# Editing a minibinder against a DUF6950 protein

The target is a DUF6950 domain-containing protein from Burkholderiales.

Target sequence: MSLADYIKAHLCTPFKWGEHDCVLFAARWALLATGTDHLAGVSPWRDARAAMRMVRRMGGMQALMDARLARVHVNLARDGDIALYRRCLCIVSGAHLVGPNHHGLEFIKRTEAECAWSLHS

Starting binder sequence: GDEEIRRLQRKLKRILDRLISRGSRRIRKKITKIFEQFFDSFLDDDGDFDVDFDTDAEPPSNMQFGMYRNMFDDMTLKELKKMARLLEELENE

A model of the two together, with the target as the first chain:
């Protein structure tokens, strides 16, 4: 499945903790792209409280990501790589970062990425 | 009851929608402060929270707005009532 097909499938899917949130959006893409389930061994969460406790237990979003993927400089991130933007995981796609919002996917300028991780390292 | 919770959730979503779309940058920064202090209380055993409006914060991003809005579905009645007081006060500024 291509990144374009994945984005298209979710264009209008609203954000909902435990069903379609920024962690699940990134992890499901990574599974499709690489065959690796980065949430293997992580208990599912059903709501915001459970999701936030999980991230806190992992040491924060950066620590959660560092345990799973190699860092890449934001300027060198490729389409499909994962980036962090203001507490939210996003997927790099062209000139944008893409992540879920309450009406569907939101597109942010790629230059807003704070840090990034490679699916290909 | 359950109807009161659902009614308050819908009300708070509407208030948040208005504050994000029509509020000043200063008001939107206060929304960030409220939710960040709520997150700290939400995960700690202590339970209560006070908002320190003197700290610096950025307005919510569009992605953060979606996250905040969805959180109302997971709040207790006590939490919803406190959020209602805080957000209604912002709307009256």
């Amino acid at each position: 499945m291509s990144l374009a097909d994945y984005i298209k499938a979710h264009l209008c899917t609203p954000f909902k903790w435990g069903e379609h949130d920024c962690v699940l959006f990134a992890a499901r893409w990574a599974l499709l792209a690489t065959g690796t389930d980065h949430l293997a061994g992580v208990s599912p969460w059903r709501d915001a409280r459970a999701a936030m406790r999980m991230v806190r237990r992992m040491g924060g979003m950066q620590a959660l990501m560092d345990a799973r993927l190699a860092r890449v400089h934001v300027n060198l991130a490729r389409d499909g790589d994962i980036a962090l933007y203001r507490r939210c995981l996003c997927i790099v796609s062209g000139a944008h970062l893409v992540g879920p919002n309450h009406h569907g996917l939101e597109f942010i300028k790629r230059t807003e990425a704070e840090c990034a991780w490679s699916l290909h390292s | 009851g359950d109807e009161e919770i659902r009614r308050l959730q819908r009300k708070l979503k509407r208030i948040l929608d208005r504050l994000i779309s029509r509020g000043s940058r200063r008001i939107r920064k206060k929304i960030t402060k409220i939710f960040e202090q709520f997150f700290d209380s939400f995960l700690d055993d202590d339970g209560d929270f006070d908002v320190d409006f003197d700290t610096d914060a950025e307005p919510p991003s569009n992605m953060q707005f979606g996250m905040y809005r969805n959180m109302f579905d997971d709040m207790t009645l006590k939490e919803l009532k406190k959020m209602a007081r805080l957000l209604e006060e912002l709307e009256n500024e």

All structures and outcomes described here are computed predictions that have not been checked by experiment.

## 1. p.Ser61Asn and p.Met75Gln

This variant is predicted to destabilize the complex severely, so the starting design remains the baseline. Both edits fall in binder loops. Ser61 rests against the target's Tyr85 and Arg86, while Met75 only grazes its Arg49. The variant cannot be placed reliably on the target, so its contacts are unknown. Asparagine might crowd the spot that serine occupies, but losing the nonpolar methionine could matter too.

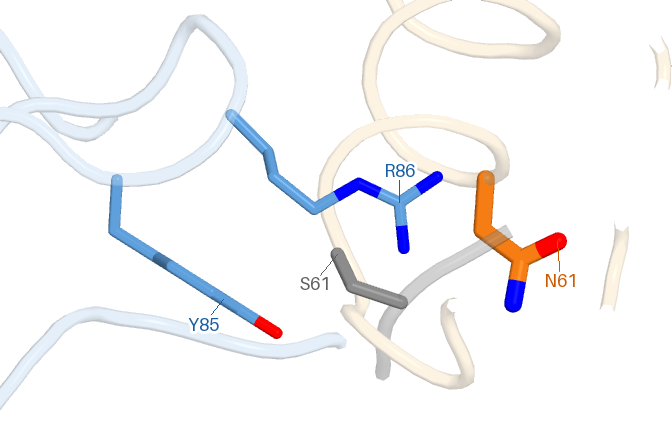
The p.Ser61Asn edit near target Tyr85 and Arg86, with the variant overlaid on the earlier pose, the old side chain gray, the new one orange and target residues blue. These views use one predicted model apiece and draw its polar contacts as dashes; the text follows the consensus of the predictions, so the two can differ.

## 2. p.Gln64Leu and p.Asp74Glu

Predicted binding is improved, and both edits, in binder helix 3, enter the baseline. Gln64 hydrogen-bonds to the target's Arg86. Leucine gives up that bond but lies against both Arg86 and Tyr85, whose long stem and aromatic ring suit a nonpolar partner. Glu74, one carbon longer than aspartate, reaches target Trp17. It keeps the hydrogen bond to the backbone of target Ala48, loses one to Arg49, and stays near the like-charged Asp47. Either edit may help by covering more nonpolar surface.

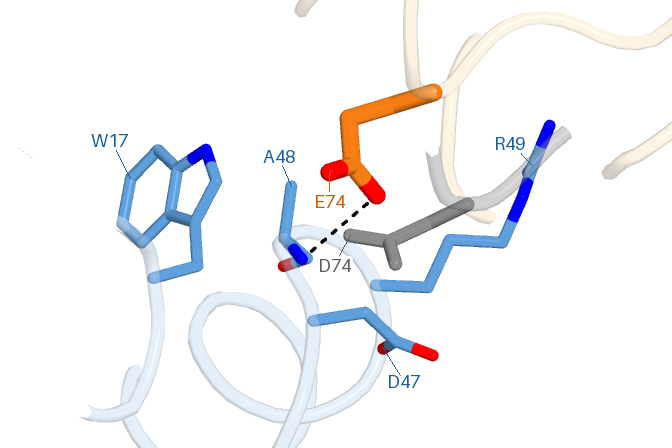
The p.Asp74Glu edit beside target Trp17, Asp47, Ala48 and Arg49.

## 3. p.Glu36Trp and p.Phe42Asp

These helix 2 edits are expected to reduce affinity sharply and are discarded. In the baseline, binder Glu36 forms salt bridges with target Arg86 and Arg87, and binder Phe42 lies against target Ala48, Arg49 and Met52. No trustworthy pose emerges for the variant. Tryptophan cannot pair charges with arginine, and aspartate is a poor substitute for a ring on a largely nonpolar patch, so either could be responsible.

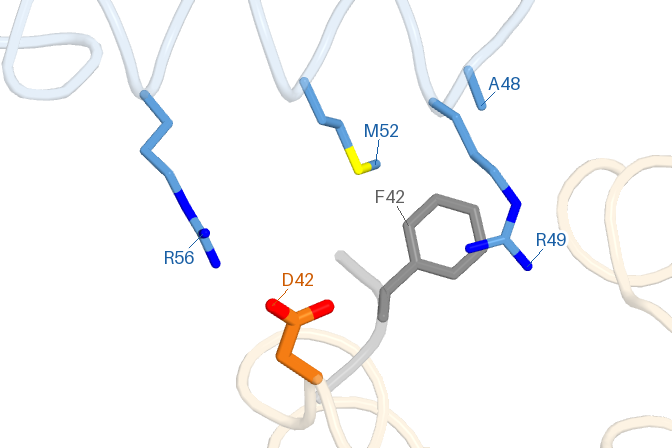
The p.Phe42Asp edit, overlaid on the earlier pose, with target Ala48, Arg49, Met52 and Arg56.

## 4. p.Ile20Tyr and p.Phe35Trp

The predicted effect is positive, and this variant becomes the baseline. Binder positions 20, in helix 1, and 35, in helix 2, make no lasting contact with the target before or after. Elsewhere, binder Met63 gains contact with target Tyr85. The larger aromatic side chains might steady the binder's own fold, but the contacts offer no direct explanation.

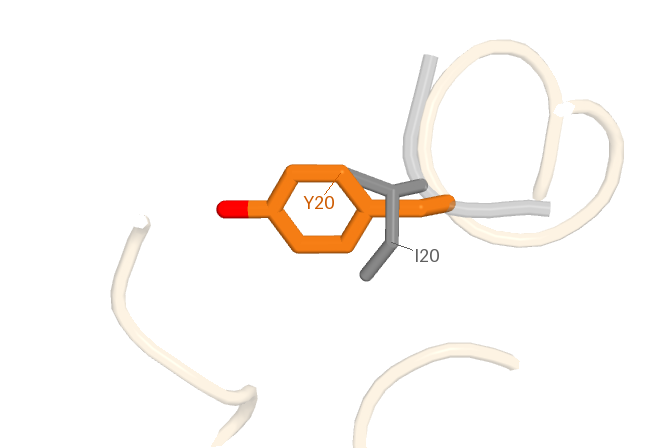
The p.Ile20Tyr edit, with no target residue near enough to be drawn.

## 5. p.Lys11Arg and p.Ser61Thr

With this pair, predicted binding is reduced, and the baseline stands. Binder position 11, in helix 1, stays clear of the target. In the binder loop, Thr61 preserves serine's hydrogen bond to target Tyr85 and adds close contact with Tyr85 and Ile108. Those additions do not explain the decline. Since the variant with asparagine here also fares poorly, the loop may prefer a very small residue, though neither edit is tested alone.

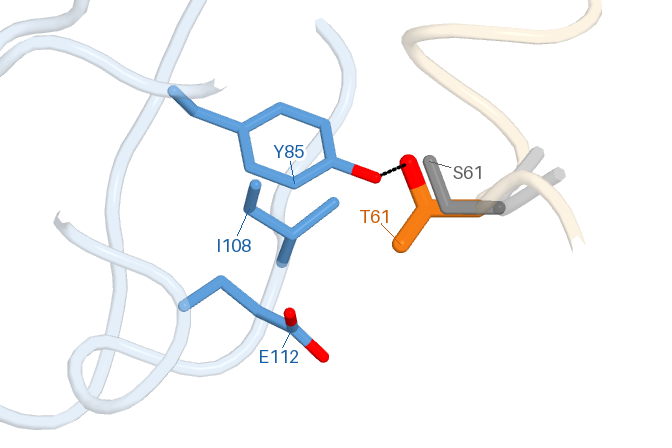
The p.Ser61Thr edit with target Tyr85, Ile108 and Glu112.

## 6. p.Asp44Tyr and p.Asn62Tyr

The two tyrosines are predicted to destabilize the complex greatly, and neither is kept. Binder Asp44, in the loop after helix 2, forms a salt bridge with target Arg56; tyrosine can only lean against that arginine. In helix 3, Tyr62 retains asparagine's backbone hydrogen bond to target Asn101 and adds contact with Glu106. The missing charge pair is the more obvious suspect, although the bulk at position 62 could contribute.

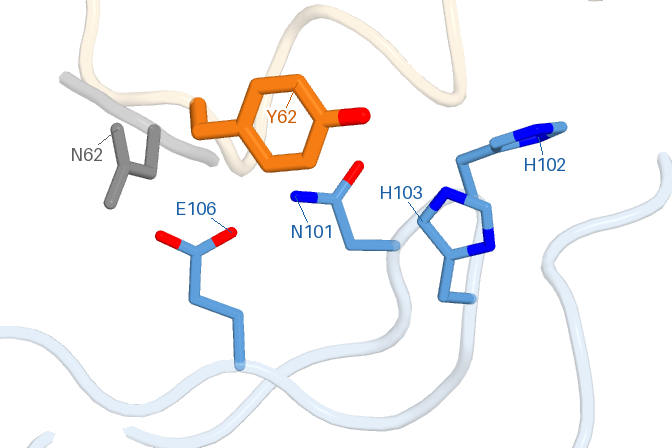
The p.Asn62Tyr edit with target Asn101, His102, His103 and Glu106.

## 7. p.Glu36Ile and p.Asn62Ser

The predicted effect is strongly negative, leaving the baseline in place. Binder Ile36 merely brushes target Arg87, where glutamate forms salt bridges with both Arg86 and Arg87. Binder Ser62 keeps the backbone bond to target Asn101 and adds a hydrogen bond to Glu106. Together with variant 3, this suggests that the arginine pair favors an acidic partner at position 36.

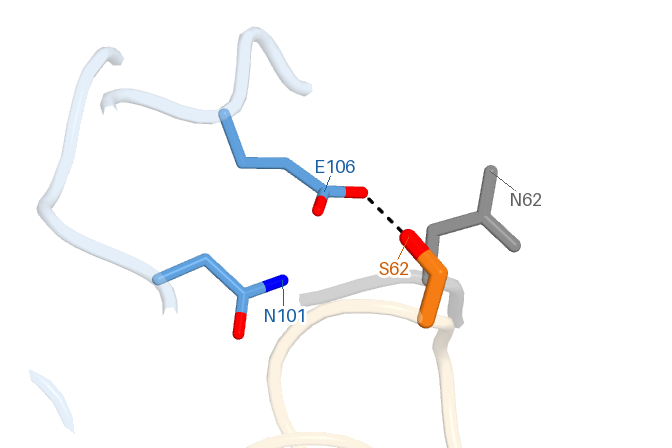
The p.Asn62Ser edit beside target Asn101 and Glu106.

## 8. p.Leu43Asp and p.Asp44Tyr

A large drop in affinity is expected, and the variant is set aside. Binder Leu43, in the loop after helix 2, nestles among target Arg49, Met52, Arg53 and Arg56. Aspartate gains salt bridges to Arg53 and Arg56 but loses contact with Arg49 and Met52, while Tyr44 again forfeits its own salt bridge. Moving the charge along by one residue does not compensate, perhaps because methionine and the arginine stems need nonpolar cover.

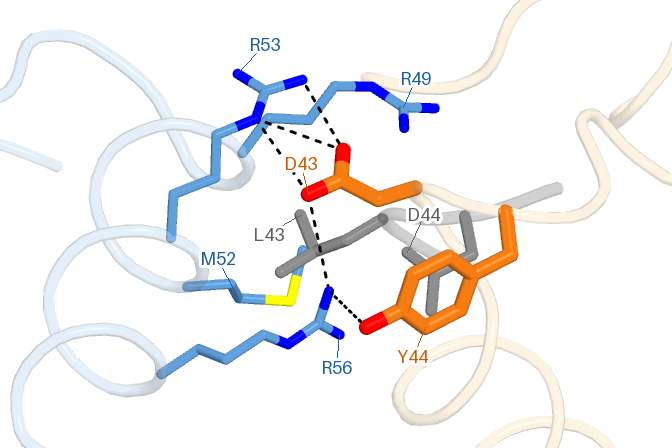
The p.Leu43Asp and p.Asp44Tyr edits with target Arg49, Met52, Arg53 and Arg56.

## 9. p.Leu43Tyr and p.Leu64Ile

Predicted binding is greatly reduced, so both leucines stay. Binder Tyr43 touches only Arg56 of the target residues that surround leucine, and neighboring binder Asp44 loses its salt bridge. Ile64 keeps the contacts with target Tyr85 and Arg86, though its branched shape is less comfortable in a helix. As in variant 8, position 43 loses touch with Met52, suggesting that leucine fits this spot particularly well.

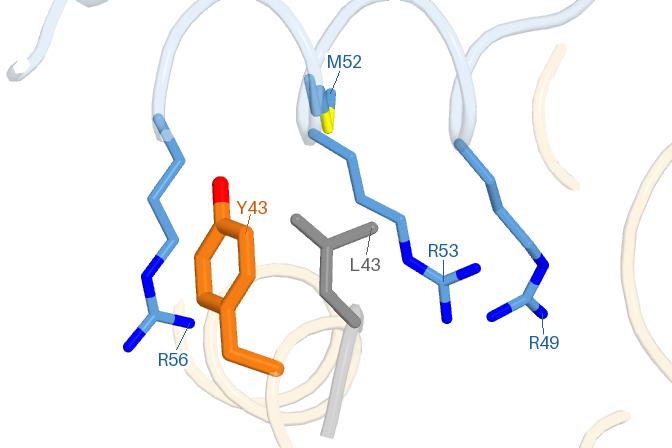
The p.Leu43Tyr edit with target Arg49, Met52, Arg53 and Arg56.

## 10. p.Asn62Arg and p.Arg69Thr

Predicted binding is essentially unchanged, and the baseline is retained. In binder helix 3, Arg62 trades the backbone bond to target Asn101 for a salt bridge with Glu106. Thr69 loses arginine's faint contact with target His102. These changes may cancel, or both may be minor. Position 62 can evidently take a large residue in this setting, lending some support to the lost salt bridges as the cause in variants 6 and 7.

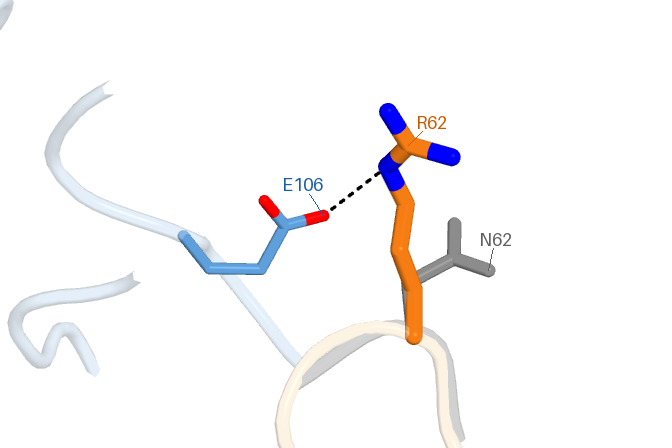
The p.Asn62Arg edit beside target Glu106.

## 11. p.Phe39Tyr and p.Met63Phe

This pair is expected to enhance affinity and is carried forward as the new baseline. In binder helix 2, Tyr39 keeps phenylalanine's contacts with target Met52 and Arg87. In helix 3, Phe63 keeps methionine's contacts with target Tyr85, Glu106 and Ile108, leaves Cys90, and reaches Cys88, Gly99 and Asn101, also bonding to Asn101 through the backbone. A broad, rigid ring plausibly fills this site on the target's strands better, although Tyr39 may share the credit.

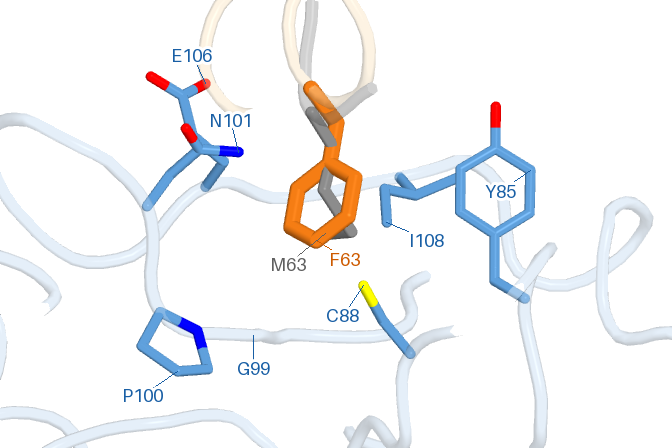
The p.Met63Phe edit among target Tyr85, Cys88, Gly99, Pro100, Asn101, Glu106 and Ile108.

## 12. p.Phe38Leu and p.Met67Pro

The variant is predicted to destabilize the complex markedly and is dropped. Binder position 38, in helix 2, has no persistent target contact with either side chain. In helix 3, Met67 touches target Phe15 and Asn101, with a backbone bond to the latter. Pro67 meets Phe15 and Trp17 but loses Asn101, and binder Phe63 leaves target Tyr85 and Cys88. Proline lacks a backbone amide hydrogen and may distort the helix that carries these contacts.

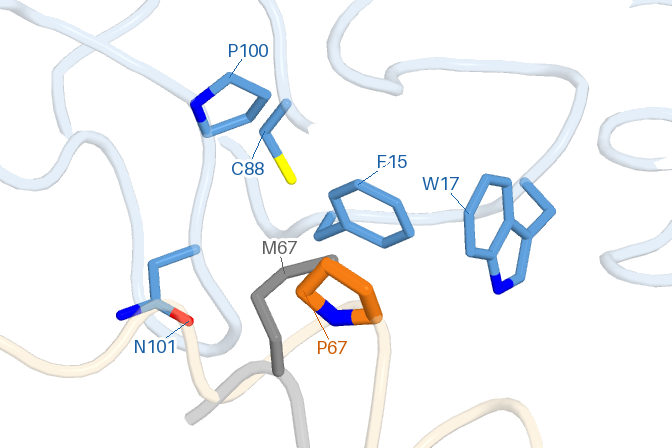
The p.Met67Pro edit with target Phe15, Trp17, Cys88, Pro100 and Asn101.

## 13. p.Phe63Met and p.Met67Pro

Here the predicted effect is strongly negative, and the baseline holds. Binder Pro67 again touches target Phe15 and Trp17 without Asn101. Binder Met63 makes only glancing contact with target Asn101 and Glu106, far less than methionine achieves in earlier baselines. Farther along helix 3, Met71 loses target Ala48, consistent with proline unsettling the whole helix.

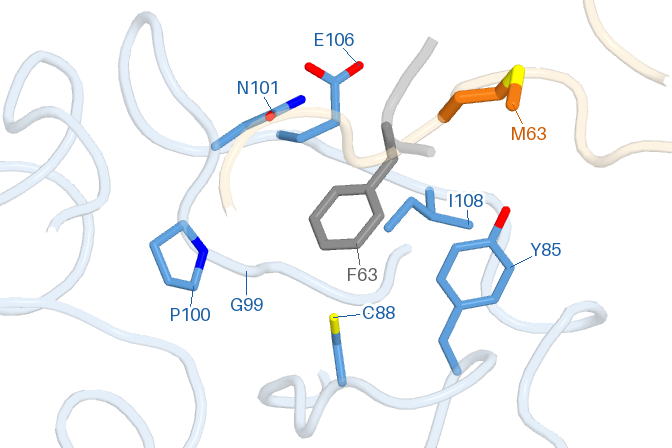
The p.Phe63Met edit with target Tyr85, Cys88, Gly99, Pro100, Asn101, Glu106 and Ile108.

## 14. p.Met67Pro and p.Arg69Phe

These edits are expected to reduce affinity substantially, and neither is adopted. The binder shifts on the target. Its Phe69 settles against target His102, which arginine only skims, and its Pro67 meets target Phe15, Trp17 and Cys88. Meanwhile, binder Phe63 loses target Tyr85, Cys88 and the backbone bond to Asn101. The new contacts apparently cannot make up for displacing that ring.

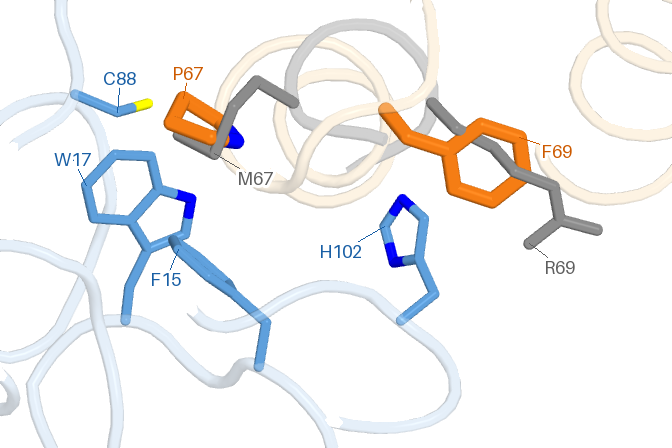
The p.Met67Pro and p.Arg69Phe edits with target Phe15, Trp17, Cys88 and His102, the old binder overlaid on the new pose.

## 15. p.Leu64Arg and p.Arg69Ile

Predicted binding is sharply reduced, so the baseline continues. The variant has no dependable pose from which to read contacts. Binder Leu64 ordinarily lies against target Tyr85 and Arg86, so arginine here would put a positive charge beside another. Repulsion seems a likelier cause than the edit at binder position 69, which has only slight contact with target His102 and accepts threonine in variant 10.

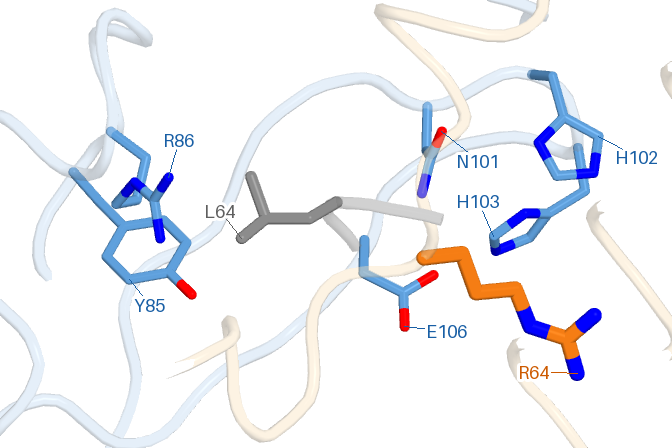
The p.Leu64Arg edit with target Tyr85, Arg86, Asn101, His102, His103 and Glu106.

## 16. p.Pro59Ala and p.Met67Pro

A large destabilization of the complex is predicted, and the variant is not kept. In the binder loop before helix 3, Ala59 just brushes target Arg86, where proline has no lasting contact. Pro67 touches target Phe15 and Trp17 and gains a backbone bond to Trp17, but again loses Asn101. Every variant containing Pro67 fares much worse whatever its partner edit, which points to the proline as the shared cause.

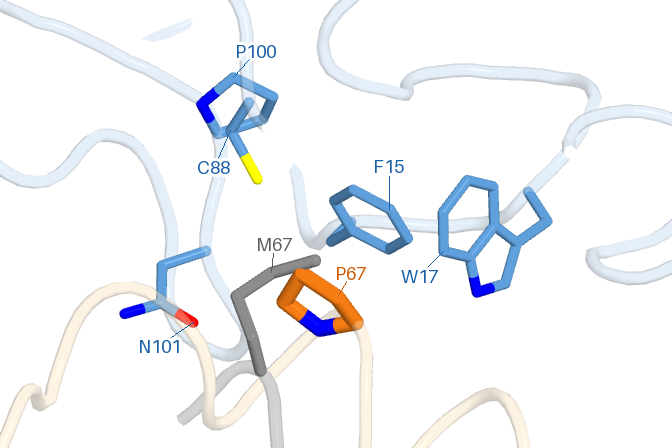
The p.Met67Pro edit near target Phe15, Trp17, Cys88, Pro100 and Asn101.

## 17. p.Pro59Ala and p.Phe63Met

This combination is expected to reduce affinity and does not replace the baseline. Binder position 59 stays off the target. Binder Met63 occupies much of the phenylalanine site and reaches target Cys90, but loses Cys88 and Asn101. Because Tyr39 is still present, the decline supports a role for Phe63 in variant 11, although alanine could also loosen the loop. The loss is milder than in variant 13, again implicating Pro67.

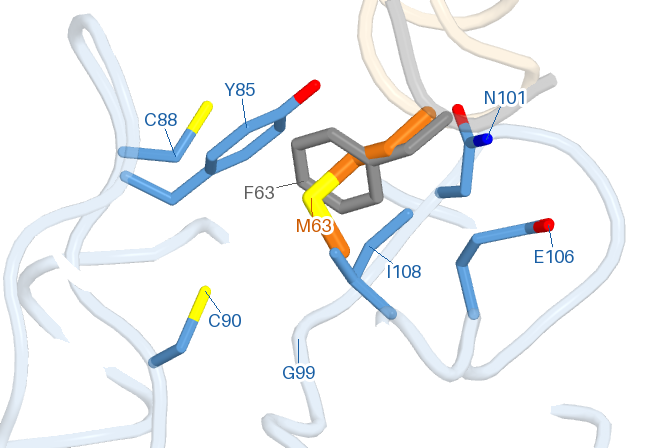
The p.Phe63Met edit among target Tyr85, Cys88, Cys90, Gly99, Asn101, Glu106 and Ile108.

## 18. p.Phe63Leu and p.Glu74Thr

The predicted effect is large and negative, and the baseline is kept. Binder Leu63 retains target Tyr85, Cys88, Asn101 and Glu106, but loses Gly99, Ile108 and the backbone bond to Asn101. Binder Thr74 touches target Asp47 without a charge conflict, yet gives up Trp17, Ala48 and the hydrogen bond to the Ala48 backbone. Both side chains may simply be too short, and their effects cannot be separated.

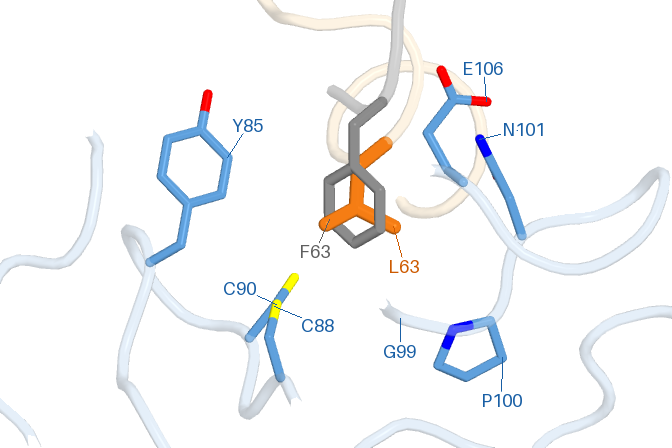
The p.Phe63Leu edit with target Tyr85, Cys88, Cys90, Gly99, Pro100, Asn101 and Glu106.

## The resulting design

The best design is variant 11, which combines p.Ile20Tyr, p.Phe35Trp, p.Phe39Tyr, p.Met63Phe, p.Gln64Leu and p.Asp74Glu. Its interface is modelled with confidence, and its predicted binding is greatly improved over the start.

Final binder sequence: GDEEIRRLQRKLKRILDRLYSRGSRRIRKKITKIWEQFYDSFLDDDGDFDVDFDTDAEPPSNFLFGMYRNMFDEMTLKELKKMARLLEELENE

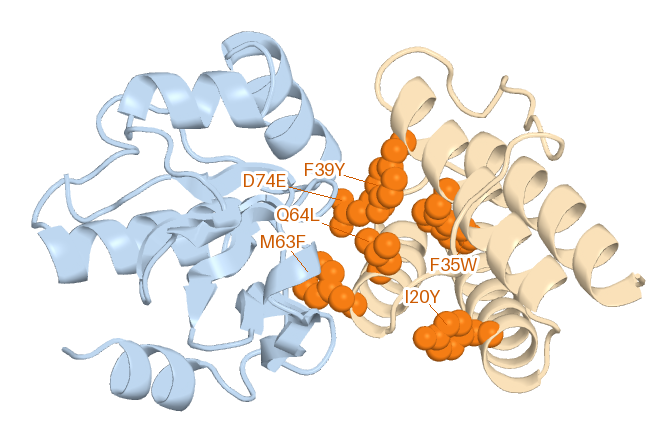
The whole final complex, with the target pale blue, the binder pale orange and side chains that differ from the start as orange spheres.

## What this target favors

Because the edits come in pairs, single-position preferences are inferences. The predictions favor an unbroken binder helix 3, with phenylalanine at 63 against the target's strands, leucine at 64 beside Tyr85 and Arg86, and methionine at 67 against Phe15 and Asn101. Glutamate at 74 reaches target Trp17 and Ala48, and a small serine at 61 hydrogen-bonds to Tyr85.

Around target Met52, they favor nonpolar cover from aromatic residues at binder positions 39 and 42, leucine at 43 and methionine at 71. Acidic binder residues meet the surrounding target arginines: Glu36 and Asp40 with Arg87, Asp44 with Arg56, and Glu79 with Arg49. Away from the interface, the binder's Tyr20 and Trp35 are favored as a pair.

The predictions argue against proline at binder position 67, positive charge at 64, aspartate at 42 or 43, tyrosine at 43, smaller side chains at 63, and removing the acids at 36 or 44.